# Designing an Antibody Fv Against a Tryptophan-Rich Face of a Streptomyces Cellulose-Binding Domain

## The site and the starting interface

This site poses a mixed chemical problem. Three tryptophans, Trp24, Trp61 and Trp79, offer broad aromatic surface, but charged residues sit among them: Glu29 and Asp62 are acidic, Lys31 basic. A binder must cover the rings and also answer the charges. The target is a cellulose-binding domain-containing protein from Streptomyces, and the sequence shown may be one domain of it.

Target sequence: MVGLASPAEAATSATATYAKVSDWGTGFEGKWTVKNTGTTSLASWTVEWDFPSGTSVTSAWDADVTSSGTHWTAKNKSWNGTLAPGASVSFGFNGAGPGAPSGCKLNGGSCDGGSVPGDNPPSAPAVPYTHPPLP

The binder is an antibody Fv, a heavy and a light variable domain, numbered sequentially along each chain rather than by an antibody scheme.

Starting binder: VH: QVQLQESGPGLVKPSETLSLTCTVSGGSMDPDSDRFTWIRQSPGKGLEWIGHIPQLTVKFYNPSLKSRLTISIDTSKTQFSLKLSSVTAADTAIYYCVRDDRAYRAWIWGQGTMVTVSS VL: DIQMTQSPSSLSASVGDRVTITCQASQDIIDSLNWYQQKPGKAPKLLIYDASRLHTGVPSRFSGSGSGTDFTFTISSLQPEDIATYFCQHTLNIQWAFGGGTKVEIK

A model of the two together, with the target as the first chain:
């Protein structure tokens, strides 16, 4: 009898909550807080949302933020993805443009405290990105 | 490691302009992700926010100081500056520059510089 | 603009005592509040950010709690090196403000 592999990341209850922390007209600071409201650990997190056209993230911290059109994705860093029951983590960003997030998803599930996968959803294949060499 | 150092005259006469420079050493300055702030502290008034640059071309001033105040940033010299015109004894304080690097949760204060306004 | 009311203005306690300091904001600031320690002749040092999050390298005897308008800073077991003045600061919006400070002394 071979022991079972580690279980897949079990679902848990979790929330992702947005707040605009500051607004200076030409830019703003937004903040997402992910909280594990369930009884099993969250192994990793991905938050997704839509901004209206003309609103964007211009810099971010404590998450890897990417976009495709008006759809935005934030994934945990290597050091902040695991959340024990009751724990929370935040990431933030500077943004530009009017509007607020909509269509929030947390690990592909709802952001309002329902069941979510305990791990990030599979990523789409990465599009190669290279910077020009610095002088 | 990143350090901030304020410099400028310690004594300024009433009605003149107080001019201070904050020099950032031990790292680079990125005005698009770093936020720079002037704060002062006096025995009677405690800590008072003077103004900050949350973004390269955007400046916000304490309304009580706005008419006399200019702050600026020079990324090529790694410097953040303060000018306060028409000073009075009420402007006597220790002046601090502060770097708020949200990406690394680094709230770094300079050591402060005492400025006395006296004839 | 948002005003911060900090209390008490001073306190004396014995080594090992639990110390509690409060700040009240005049408006809802969510969790956008920092706590600082300032020793004589030194610049303030960040201890707590976002109301409850411990800054790197800060001892675990320091903690913060609260949201909205009412915030609490606690030293669970006062040590001799904790003699200092403590300040709260809100960080919501562009116009920041500090509490009046709390001077902590050892009896």
């Amino acid at each position: 009898m071979v022991g079972l592999a580690s279980p897949a990341e079990a679902a848990t209850s979790a929330t992702a909550t947005y707040a605009k922390v500051s607004d200076w007209g030409t830019g703003f600071e937004g903040k997402w807080t992910v909280k594990n409201t369930g009884t099993t650990s969250l192994a990793s997190w991905t938050v997704e949302w839509d901004f209206p056209s003309g609103t964007s993230v211009t810099s971010a911290w404590d998450a890897d933020v990417t976009s495709s059109g008006t759809h935005w994705t934030a994934k945990n860093k290597s050091w902040n993805g695991t959340l024990a029951p009751g724990a929370s983590v935040s990431f933030g960003f500077n943004g530009a443009g009017p509007g607020a997030p909509s269509g929030c998803k947390l690990n592909g599930g709802s952001c309002d405290g329902g069941s979510v996968p305990g791990d990030n959803p599979p990523s789409a294949p990465a599009v190669p990105y290279t910077h020009p060499p610095l002088p | 490691q990143v350090q901030l150092q304020e410099s400028g005259p310690g004594l300024v006469k009433p009605s003149e302009t107080l001019s201070l420079t904050c020099t950032v050493s031990g790292g680079s300055m990125d005005p698009d992700s770093d936020r720079f702030t002037w704060i002062r502290q006096s025995p009677g008034k405690g800590l008072e926010w003077i103004g900050h640059i949350p973004q390269l071309t955007v400046k916000f001033y304490n309304p009580s100081l706005k008419s006399r105040l200019t702050i600026s940033i020079d990324t090529s010299k790694t410097q953040f500056s303060l000018k306060l015109s028409s000073v009075t004894a009420a402007d006597t304080a220790i002046y601090y520059c502060v770097r708020d690097d949200r990406a690394y949760r680094a709230w770094i204060w300079g050591q402060g510089t005492m400025v006395t306004v006296s004839s | 603009d948002i005003q911060m009311t900090q209390s008490p203005s001073s306190l004396s306690a014995s080594v090992g005592d639990r110390v509690t300091i409060t700040c009240q904001a005049s408006q809802d600031i969510i969790d956008s509040l920092n706590w600082y320690q300032q020793k004589p002749g030194k610049a303030p040092k960040l201890l707590i950010y976002d109301a409850s999050r411990l800054h790197t390298g800060v001892p675990s005897r320091f903690s913060g709690s609260g949201s909205g308008t009412d915030f609490t800073f606690t030293i669970s077991s006062l040590q001799p090196e904790d003699i200092a003045t403590y300040f709260c600061q809100h960080t919501l919006n562009i116009q920041w403000a500090f509490g009046g400070g709390t001077k902590v002394e050892i009896k």

Everything reported here, structures and binding outcomes alike, is a computed prediction; nothing was measured.

In the starting model, heavy Pro54, Val58 and Phe60 lay against target Trp24, joined by light Ile94. Heavy Arg35 and Arg102 paired with Glu29, heavy Arg105 with Asp62, and light Asp31 and Asp50 with Lys31. Each design below was compared with the reference, meaning the best design up to that point.

## Heavy third loop, beside Trp61

The first design carried heavy arginine 102 to phenylalanine, in the third loop. The arginine formed a salt bridge with target Glu29 and rested against Trp61. In this model, the mutation appeared to leave the binder worse at binding the target, so the starting binder remained the reference. Phe102 kept the contact with Trp61 but had no charge to offer Glu29, a likely part of the cost. Light Ile94 also lost its contact with Trp24.

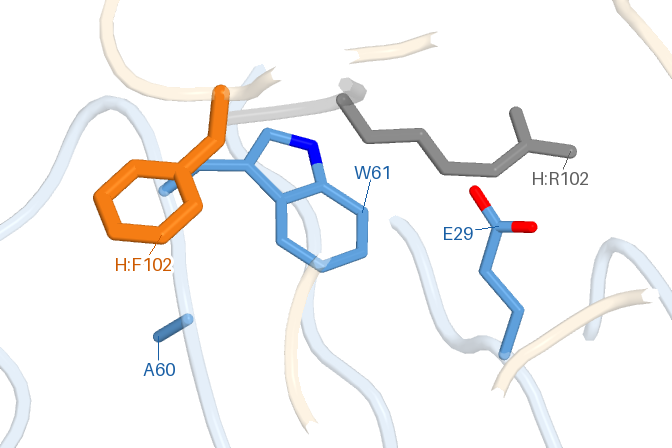
Heavy arginine 102 to phenylalanine, with the old side chain in gray, the new one in orange and target Glu29, Ala60 and Trp61 in blue. These views use one predicted model apiece and draw its polar contacts as dashes; a bond that most other predictions lack is treated as absent in the text.

## Light loops, facing Val21 to Lys31

The next design changed light isoleucine 94 to asparagine, in the third light loop, where the isoleucine lay against target Trp24. The mutation was predicted to make binding much stronger, and it was carried forward in the new reference. Light Asn94 hydrogen-bonded to target Ser22 and Glu29, polar partners that an isoleucine side chain cannot engage in this way, which may explain part of the gain. The binder also settled into a shifted position. There light Asp31 gained a hydrogen bond to Ser90 and light Ser32 one to Lys31, while heavy Pro54 left Trp24 and light Asp50 came close to the like-charged Asp62.

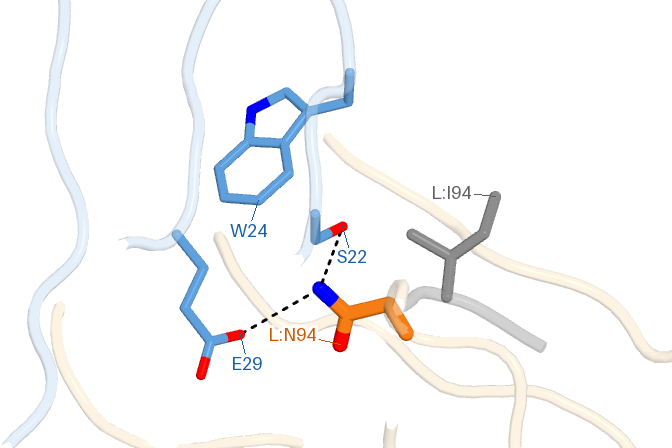
Light isoleucine 94 to asparagine, with the old binder laid onto the new pose and target Ser22, Trp24 and Glu29 drawn.

On this reference, light serine 32 in the first loop became phenylalanine. The serine had been hydrogen-bonded to target Lys31. Owing to the mutation, the complex was predicted to weaken severely, and the reference stood. Phe32 lay against Ala19, Val21 and Lys31, but the pose moved again, and light Leu92 lost Val21 while light Asp31 lost Ser90. Light Arg53 did gain a hydrogen bond to Ser90. A plausible reading is that the bulky ring displaced neighbors that had fitted around a small polar residue.

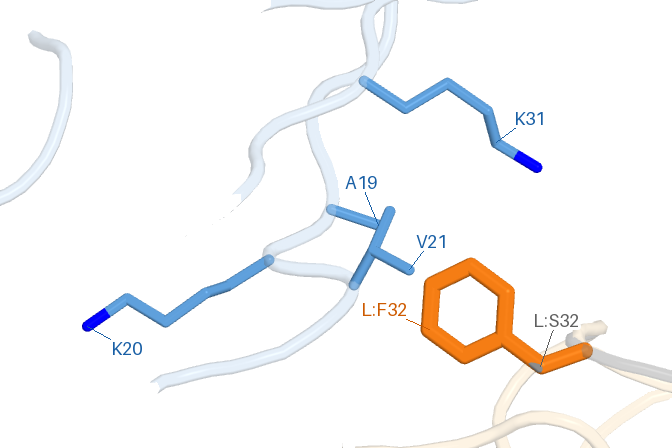
Light serine 32 to phenylalanine, with the old binder laid onto the new pose and target Ala19, Lys20, Val21 and Lys31 drawn.

Next came light aspartate 31 to threonine, also in the first loop. The aspartate held a salt bridge with target Lys31 and a hydrogen bond to Ser90. Per the model, the mutation probably impaired recognition of the target, and the aspartate was retained. Thr31 still hydrogen-bonded to Lys31, but without a negative charge to pair with it, the likeliest reason for the loss. Farther off, heavy Arg105 exchanged its salt bridge with Asp62 for contact with Trp79.

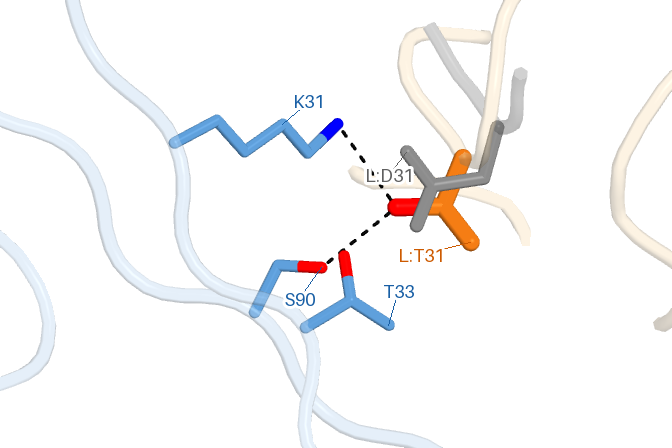
Light aspartate 31 to threonine, with target Lys31, Thr33 and Ser90 drawn.

## Heavy third loop, in the shifted pose

Heavy arginine 102 to phenylalanine was then tried again, now alongside light Asn94. In this reference the arginine lay against target Trp61 and no longer paired with Glu29. Given the mutation, the variant was expected to fall far short of the reference, which stayed in place. Phe102 again covered Trp61, so ring contact alone did not make up for the arginine. Losing a positive charge in an area that includes Glu29 and Asp62 is a reasonable suspect, though no salt bridge was there to be broken.

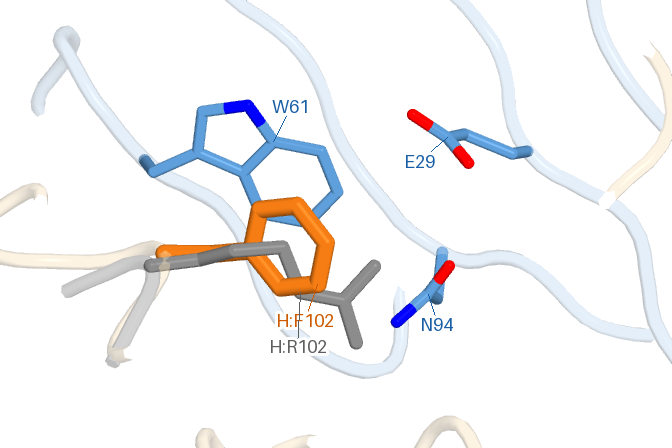
Heavy arginine 102 to phenylalanine in the later reference, with target Glu29, Trp61 and Asn94 drawn.

One position along, heavy alanine 103 became glutamate. The alanine made only marginal contact with target Trp61. In this model, the mutation appeared to leave the binder about as good at binding the target as before, and it was not carried forward. Glu103 touched Trp61 just as lightly, which fits a side chain with little part in the interface.

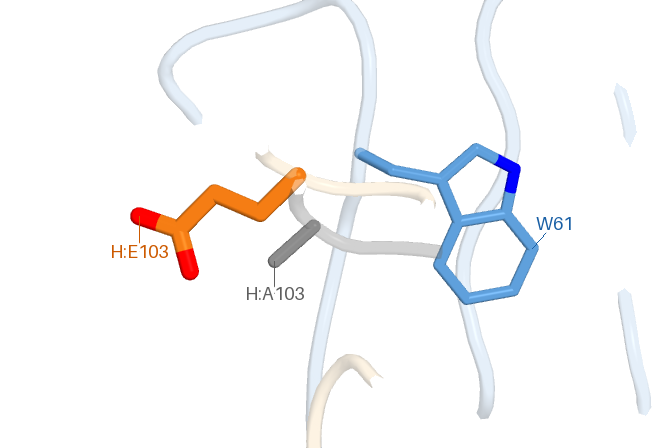
Heavy alanine 103 to glutamate, with target Trp61 drawn.

## Heavy second loop, over Trp24

Heavy phenylalanine 60 to glutamine followed, in the second heavy loop, where the phenylalanine rested against target Trp24. The mutation was predicted to make binding much weaker, and the reference was kept. Gln60 only grazed Ser22, Asp23 and Trp24. Heavy Pro54 moved onto Trp24, yet that did not rescue the design. The loss of an aromatic, nonpolar partner for the tryptophan is the probable cause.

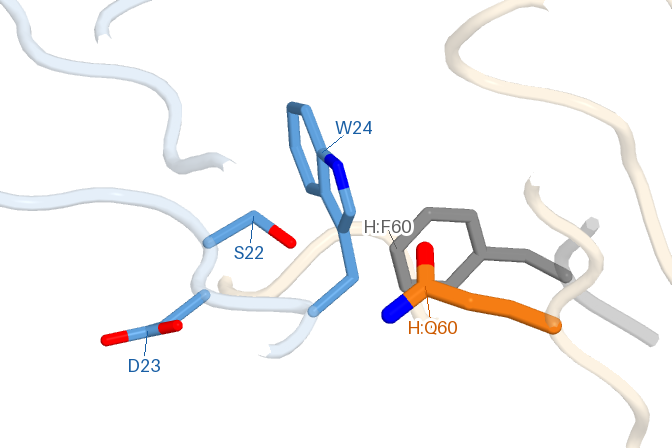
Heavy phenylalanine 60 to glutamine, with target Ser22, Asp23 and Trp24 drawn.

## Light second loop and its framework edge

Light tyrosine 49, a framework residue beside the second loop, was changed to aspartate. The tyrosine lightly touched target Asp62 and Trp79. Owing to the mutation, the complex was predicted to weaken greatly, and the tyrosine stayed. Asp49 held no lasting contact with the target, and the light Asp31 and Ser32 hydrogen bonds, to Ser90 and Lys31, disappeared. Placing another negative charge near Asp62 may have been unfavorable.

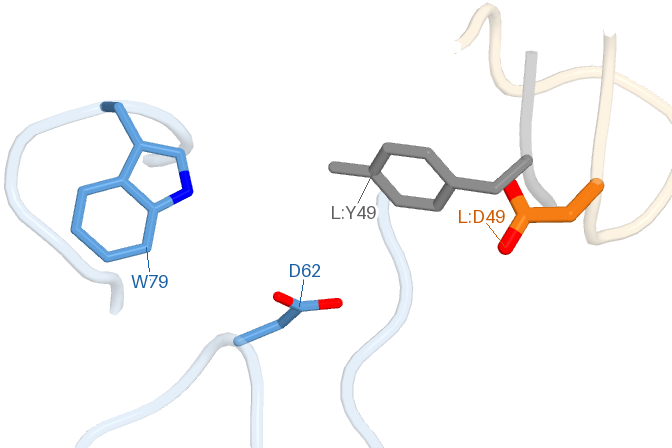
Light tyrosine 49 to aspartate, with target Asp62 and Trp79 drawn.

In the second loop itself, light arginine 53 became lysine. The arginine lay against target Val89. Per the model, the mutation probably impaired recognition of the target badly, and the reference did not change. On paper the lysine looked well engaged, with a salt bridge to Asp62, hydrogen bonds to Ser90 including its backbone, and contact along that serine. The contacts therefore do not explain the result.

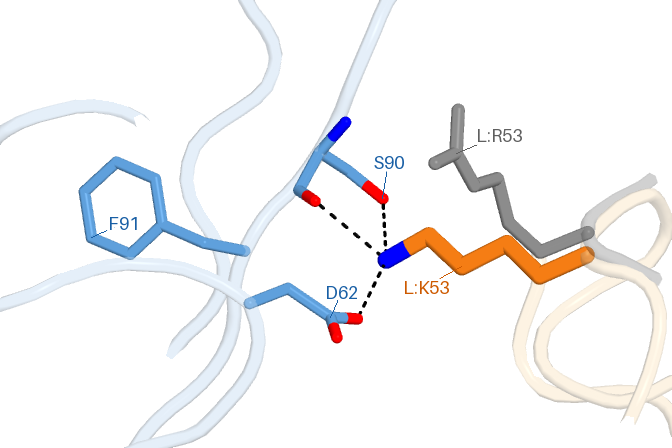
Light arginine 53 to lysine, with the old binder laid onto the new pose and target Asp62, Ser90 and Phe91 drawn.

At the same position, light arginine 53 to aspartate reversed the charge, again replacing a residue that rested against target Val89. Given the mutation, the variant was expected to fall far short of the reference, and the arginine was kept. Asp53 found no stable partner, the pose moved, and light Asp31 and Ser32 lost their hydrogen bonds to Ser90 and Lys31. Reversed charge may have contributed, but it cannot be the whole story at this position, since lysine kept the charge and also fared far worse.

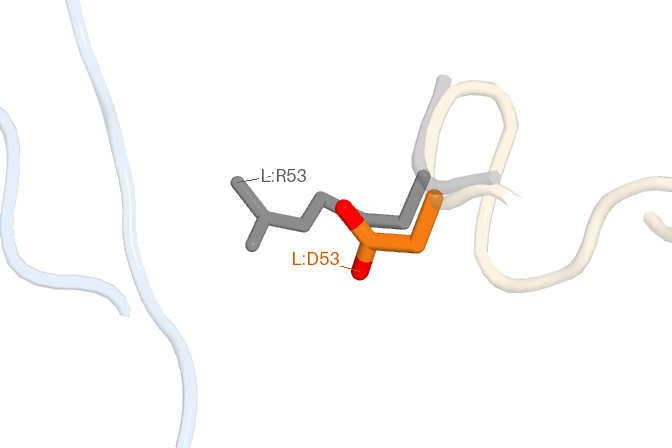
Light arginine 53 to aspartate, with the old binder laid onto the new pose and no target residue close enough to be drawn.

## Across both chains, from Trp61 to Trp24

Work returned to the third heavy loop with heavy arginine 102 to lysine, the arginine still lying against target Trp61. In this model, the mutation appeared to leave the binder worse at binding the target, and it was set aside. Lys102 kept both the positive charge and the Trp61 contact, and heavy Ala103 moved onto the same ring. Charge alone evidently did not replace the arginine, and the contacts do not show what was missing.

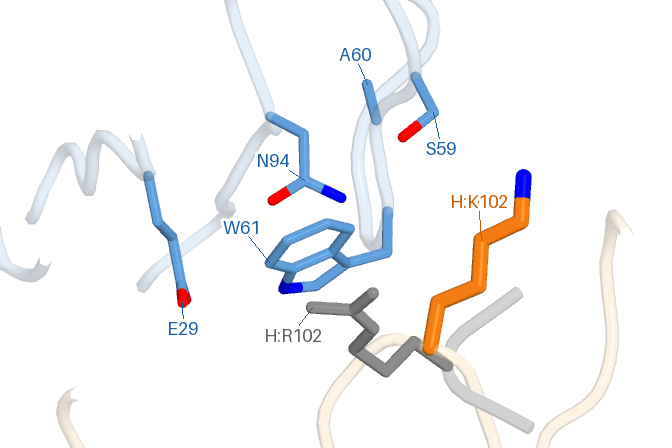
Heavy arginine 102 to lysine, with target Glu29, Ser59, Ala60, Trp61 and Asn94 drawn.

In the first light loop, light aspartate 31 was changed to tyrosine, replacing the residue that paired with target Lys31 and hydrogen-bonded to Ser90. The mutation was predicted to make binding much weaker, so the aspartate stayed. Tyr31 lay against Thr33 instead, and light Ile30 moved onto Ala19. As with threonine, the negative charge facing Lys31 was gone, the most likely reason for the loss.

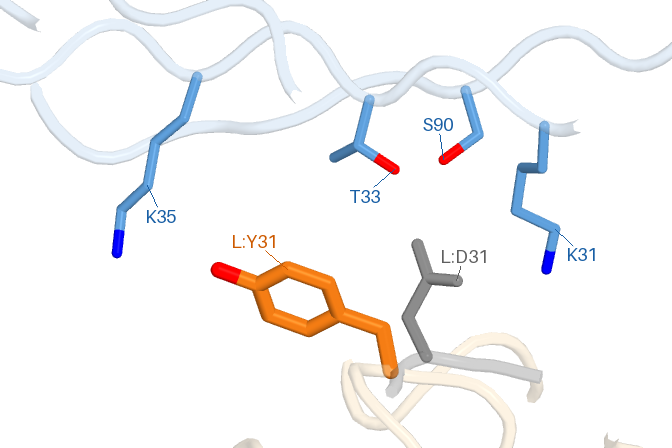
Light aspartate 31 to tyrosine, with target Lys31, Thr33, Lys35 and Ser90 drawn.

Heavy phenylalanine 60 to leucine tested a nonpolar replacement beside target Trp24. Owing to the mutation, the complex was predicted to weaken severely, and the phenylalanine remained. Leu60 only brushed Ser22 and no longer reached Trp24 to any useful extent. Since glutamine also failed here, an aromatic ring seems to matter more than nonpolar character alone.

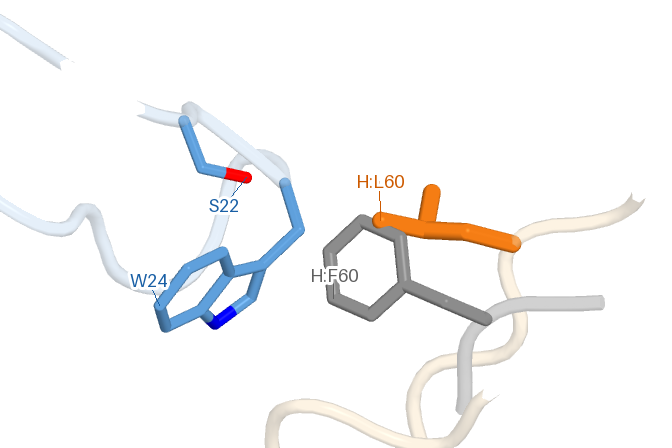
Heavy phenylalanine 60 to leucine, with target Ser22 and Trp24 drawn.

Light isoleucine 30 to glutamine came next, in the first light loop, where the isoleucine made slight contact with target Ala19 and Val21. Per the model, the mutation probably impaired recognition of the target strongly, and the reference held. Gln30 grazed Ala19, Lys20 and Val21, while light Asp31 lost its hydrogen bond to Ser90. A polar side chain may suit this nonpolar patch poorly, though such light contacts hardly account for so large a drop.

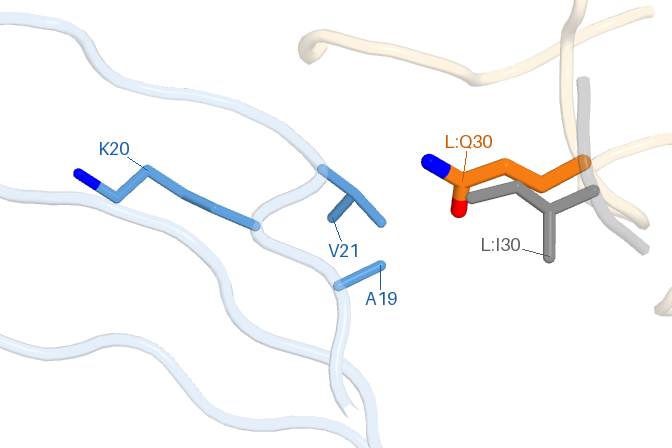
Light isoleucine 30 to glutamine, with target Ala19, Lys20 and Val21 drawn.

Heavy valine 58 to alanine trimmed another second-loop residue resting against target Trp24. Given the mutation, the variant was expected to roughly equal the reference in binding the target, and the valine was kept. Ala58 still met Trp24, and heavy Thr57 gained a hydrogen bond to Thr26. The smaller nonpolar side chain was probably sufficient for this contact.

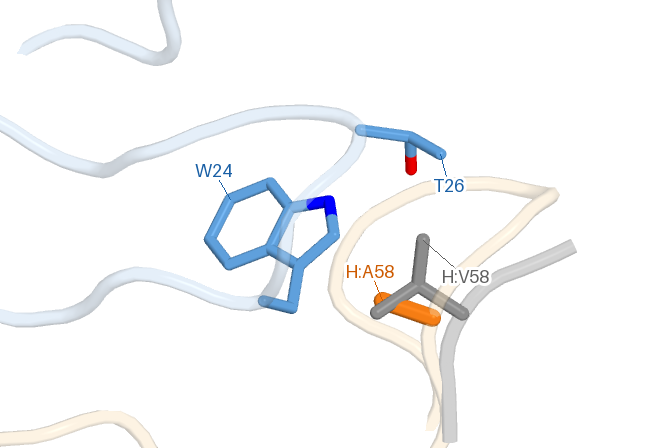
Heavy valine 58 to alanine, with target Trp24 and Thr26 drawn.

Heavy arginine 102 to glutamine then replaced the third-loop arginine on target Trp61 with a neutral polar residue. In this model, the mutation appeared to leave the binder much worse at binding the target, and the arginine was retained. Gln102 stayed against Trp61 and added a hydrogen bond to target Asn94, but the pose shifted. The missing positive charge is again a reasonable suspect, as it was with phenylalanine.

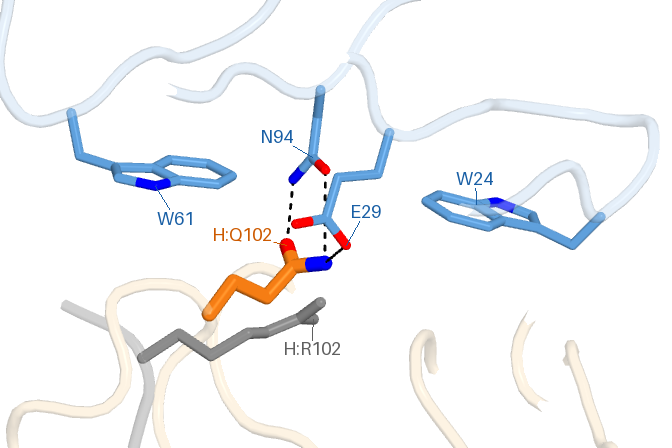
Heavy arginine 102 to glutamine, with the old binder laid onto the new pose and target Trp24, Glu29, Trp61 and Asn94 drawn.

Heavy proline 54 to phenylalanine altered the second loop, where the proline made only marginal contact with target Asn94. The mutation was predicted to make binding stronger, and it became part of the reference. Phe54 lay against Trp24, an aromatic match that probably helped. Heavy Arg102 also gained a salt bridge with Asp62 and light Asn93 a hydrogen bond to Ser22, while light Asp50 lost its salt bridge with Lys31.

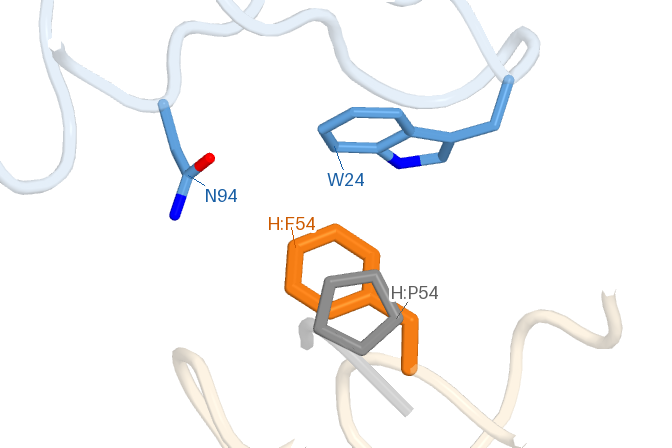
Heavy proline 54 to phenylalanine, with target Trp24 and Asn94 drawn.

## The final complex

The best design overall carried two mutations, light isoleucine 94 to asparagine and heavy proline 54 to phenylalanine, and was predicted to bind far better than the starting binder.

Final binder: VH: QVQLQESGPGLVKPSETLSLTCTVSGGSMDPDSDRFTWIRQSPGKGLEWIGHIFQLTVKFYNPSLKSRLTISIDTSKTQFSLKLSSVTAADTAIYYCVRDDRAYRAWIWGQGTMVTVSS VL: DIQMTQSPSSLSASVGDRVTITCQASQDIIDSLNWYQQKPGKAPKLLIYDASRLHTGVPSRFSGSGSGTDFTFTISSLQPEDIATYFCQHTLNNQWAFGGGTKVEIK

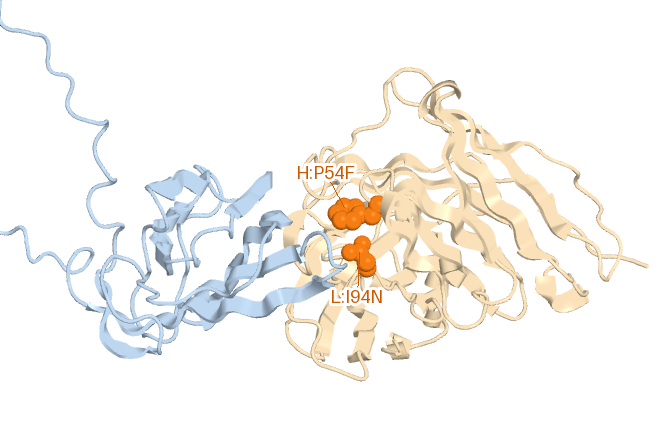
The whole final complex, with the target in pale blue, the binder in pale orange and the side chains that differ from the start as orange spheres.

## What this target wants from a binder

The predictions favor aromatic cover over target Trp24. Heavy Phe60 should stay, since neither glutamine nor leucine replaced it, and phenylalanine at heavy 54 adds a second ring. Heavy 58 seems to need only a small nonpolar side chain.

Beside Trp61, they favor arginine at heavy 102. Phenylalanine, lysine and glutamine all touched the tryptophan and all did worse, so neither that contact nor positive charge is enough by itself. Heavy 103 appears tolerant, at least of glutamate.

On the light chain, aspartate at 31 suits Lys31, and neutral replacements are best avoided. The predictions also favor keeping small, polar Ser32, nonpolar Ile30 and Tyr49, each judged from a single replacement. Arg53 should stay too, although its contacts do not reveal why. Asparagine at light 94 suits the polar surroundings of Ser22 and Glu29, with the caution that its gain came with a shift of the whole pose. One feature is left unresolved: light Asp50 still sits near the like-charged Asp62, and no replacement was tried there.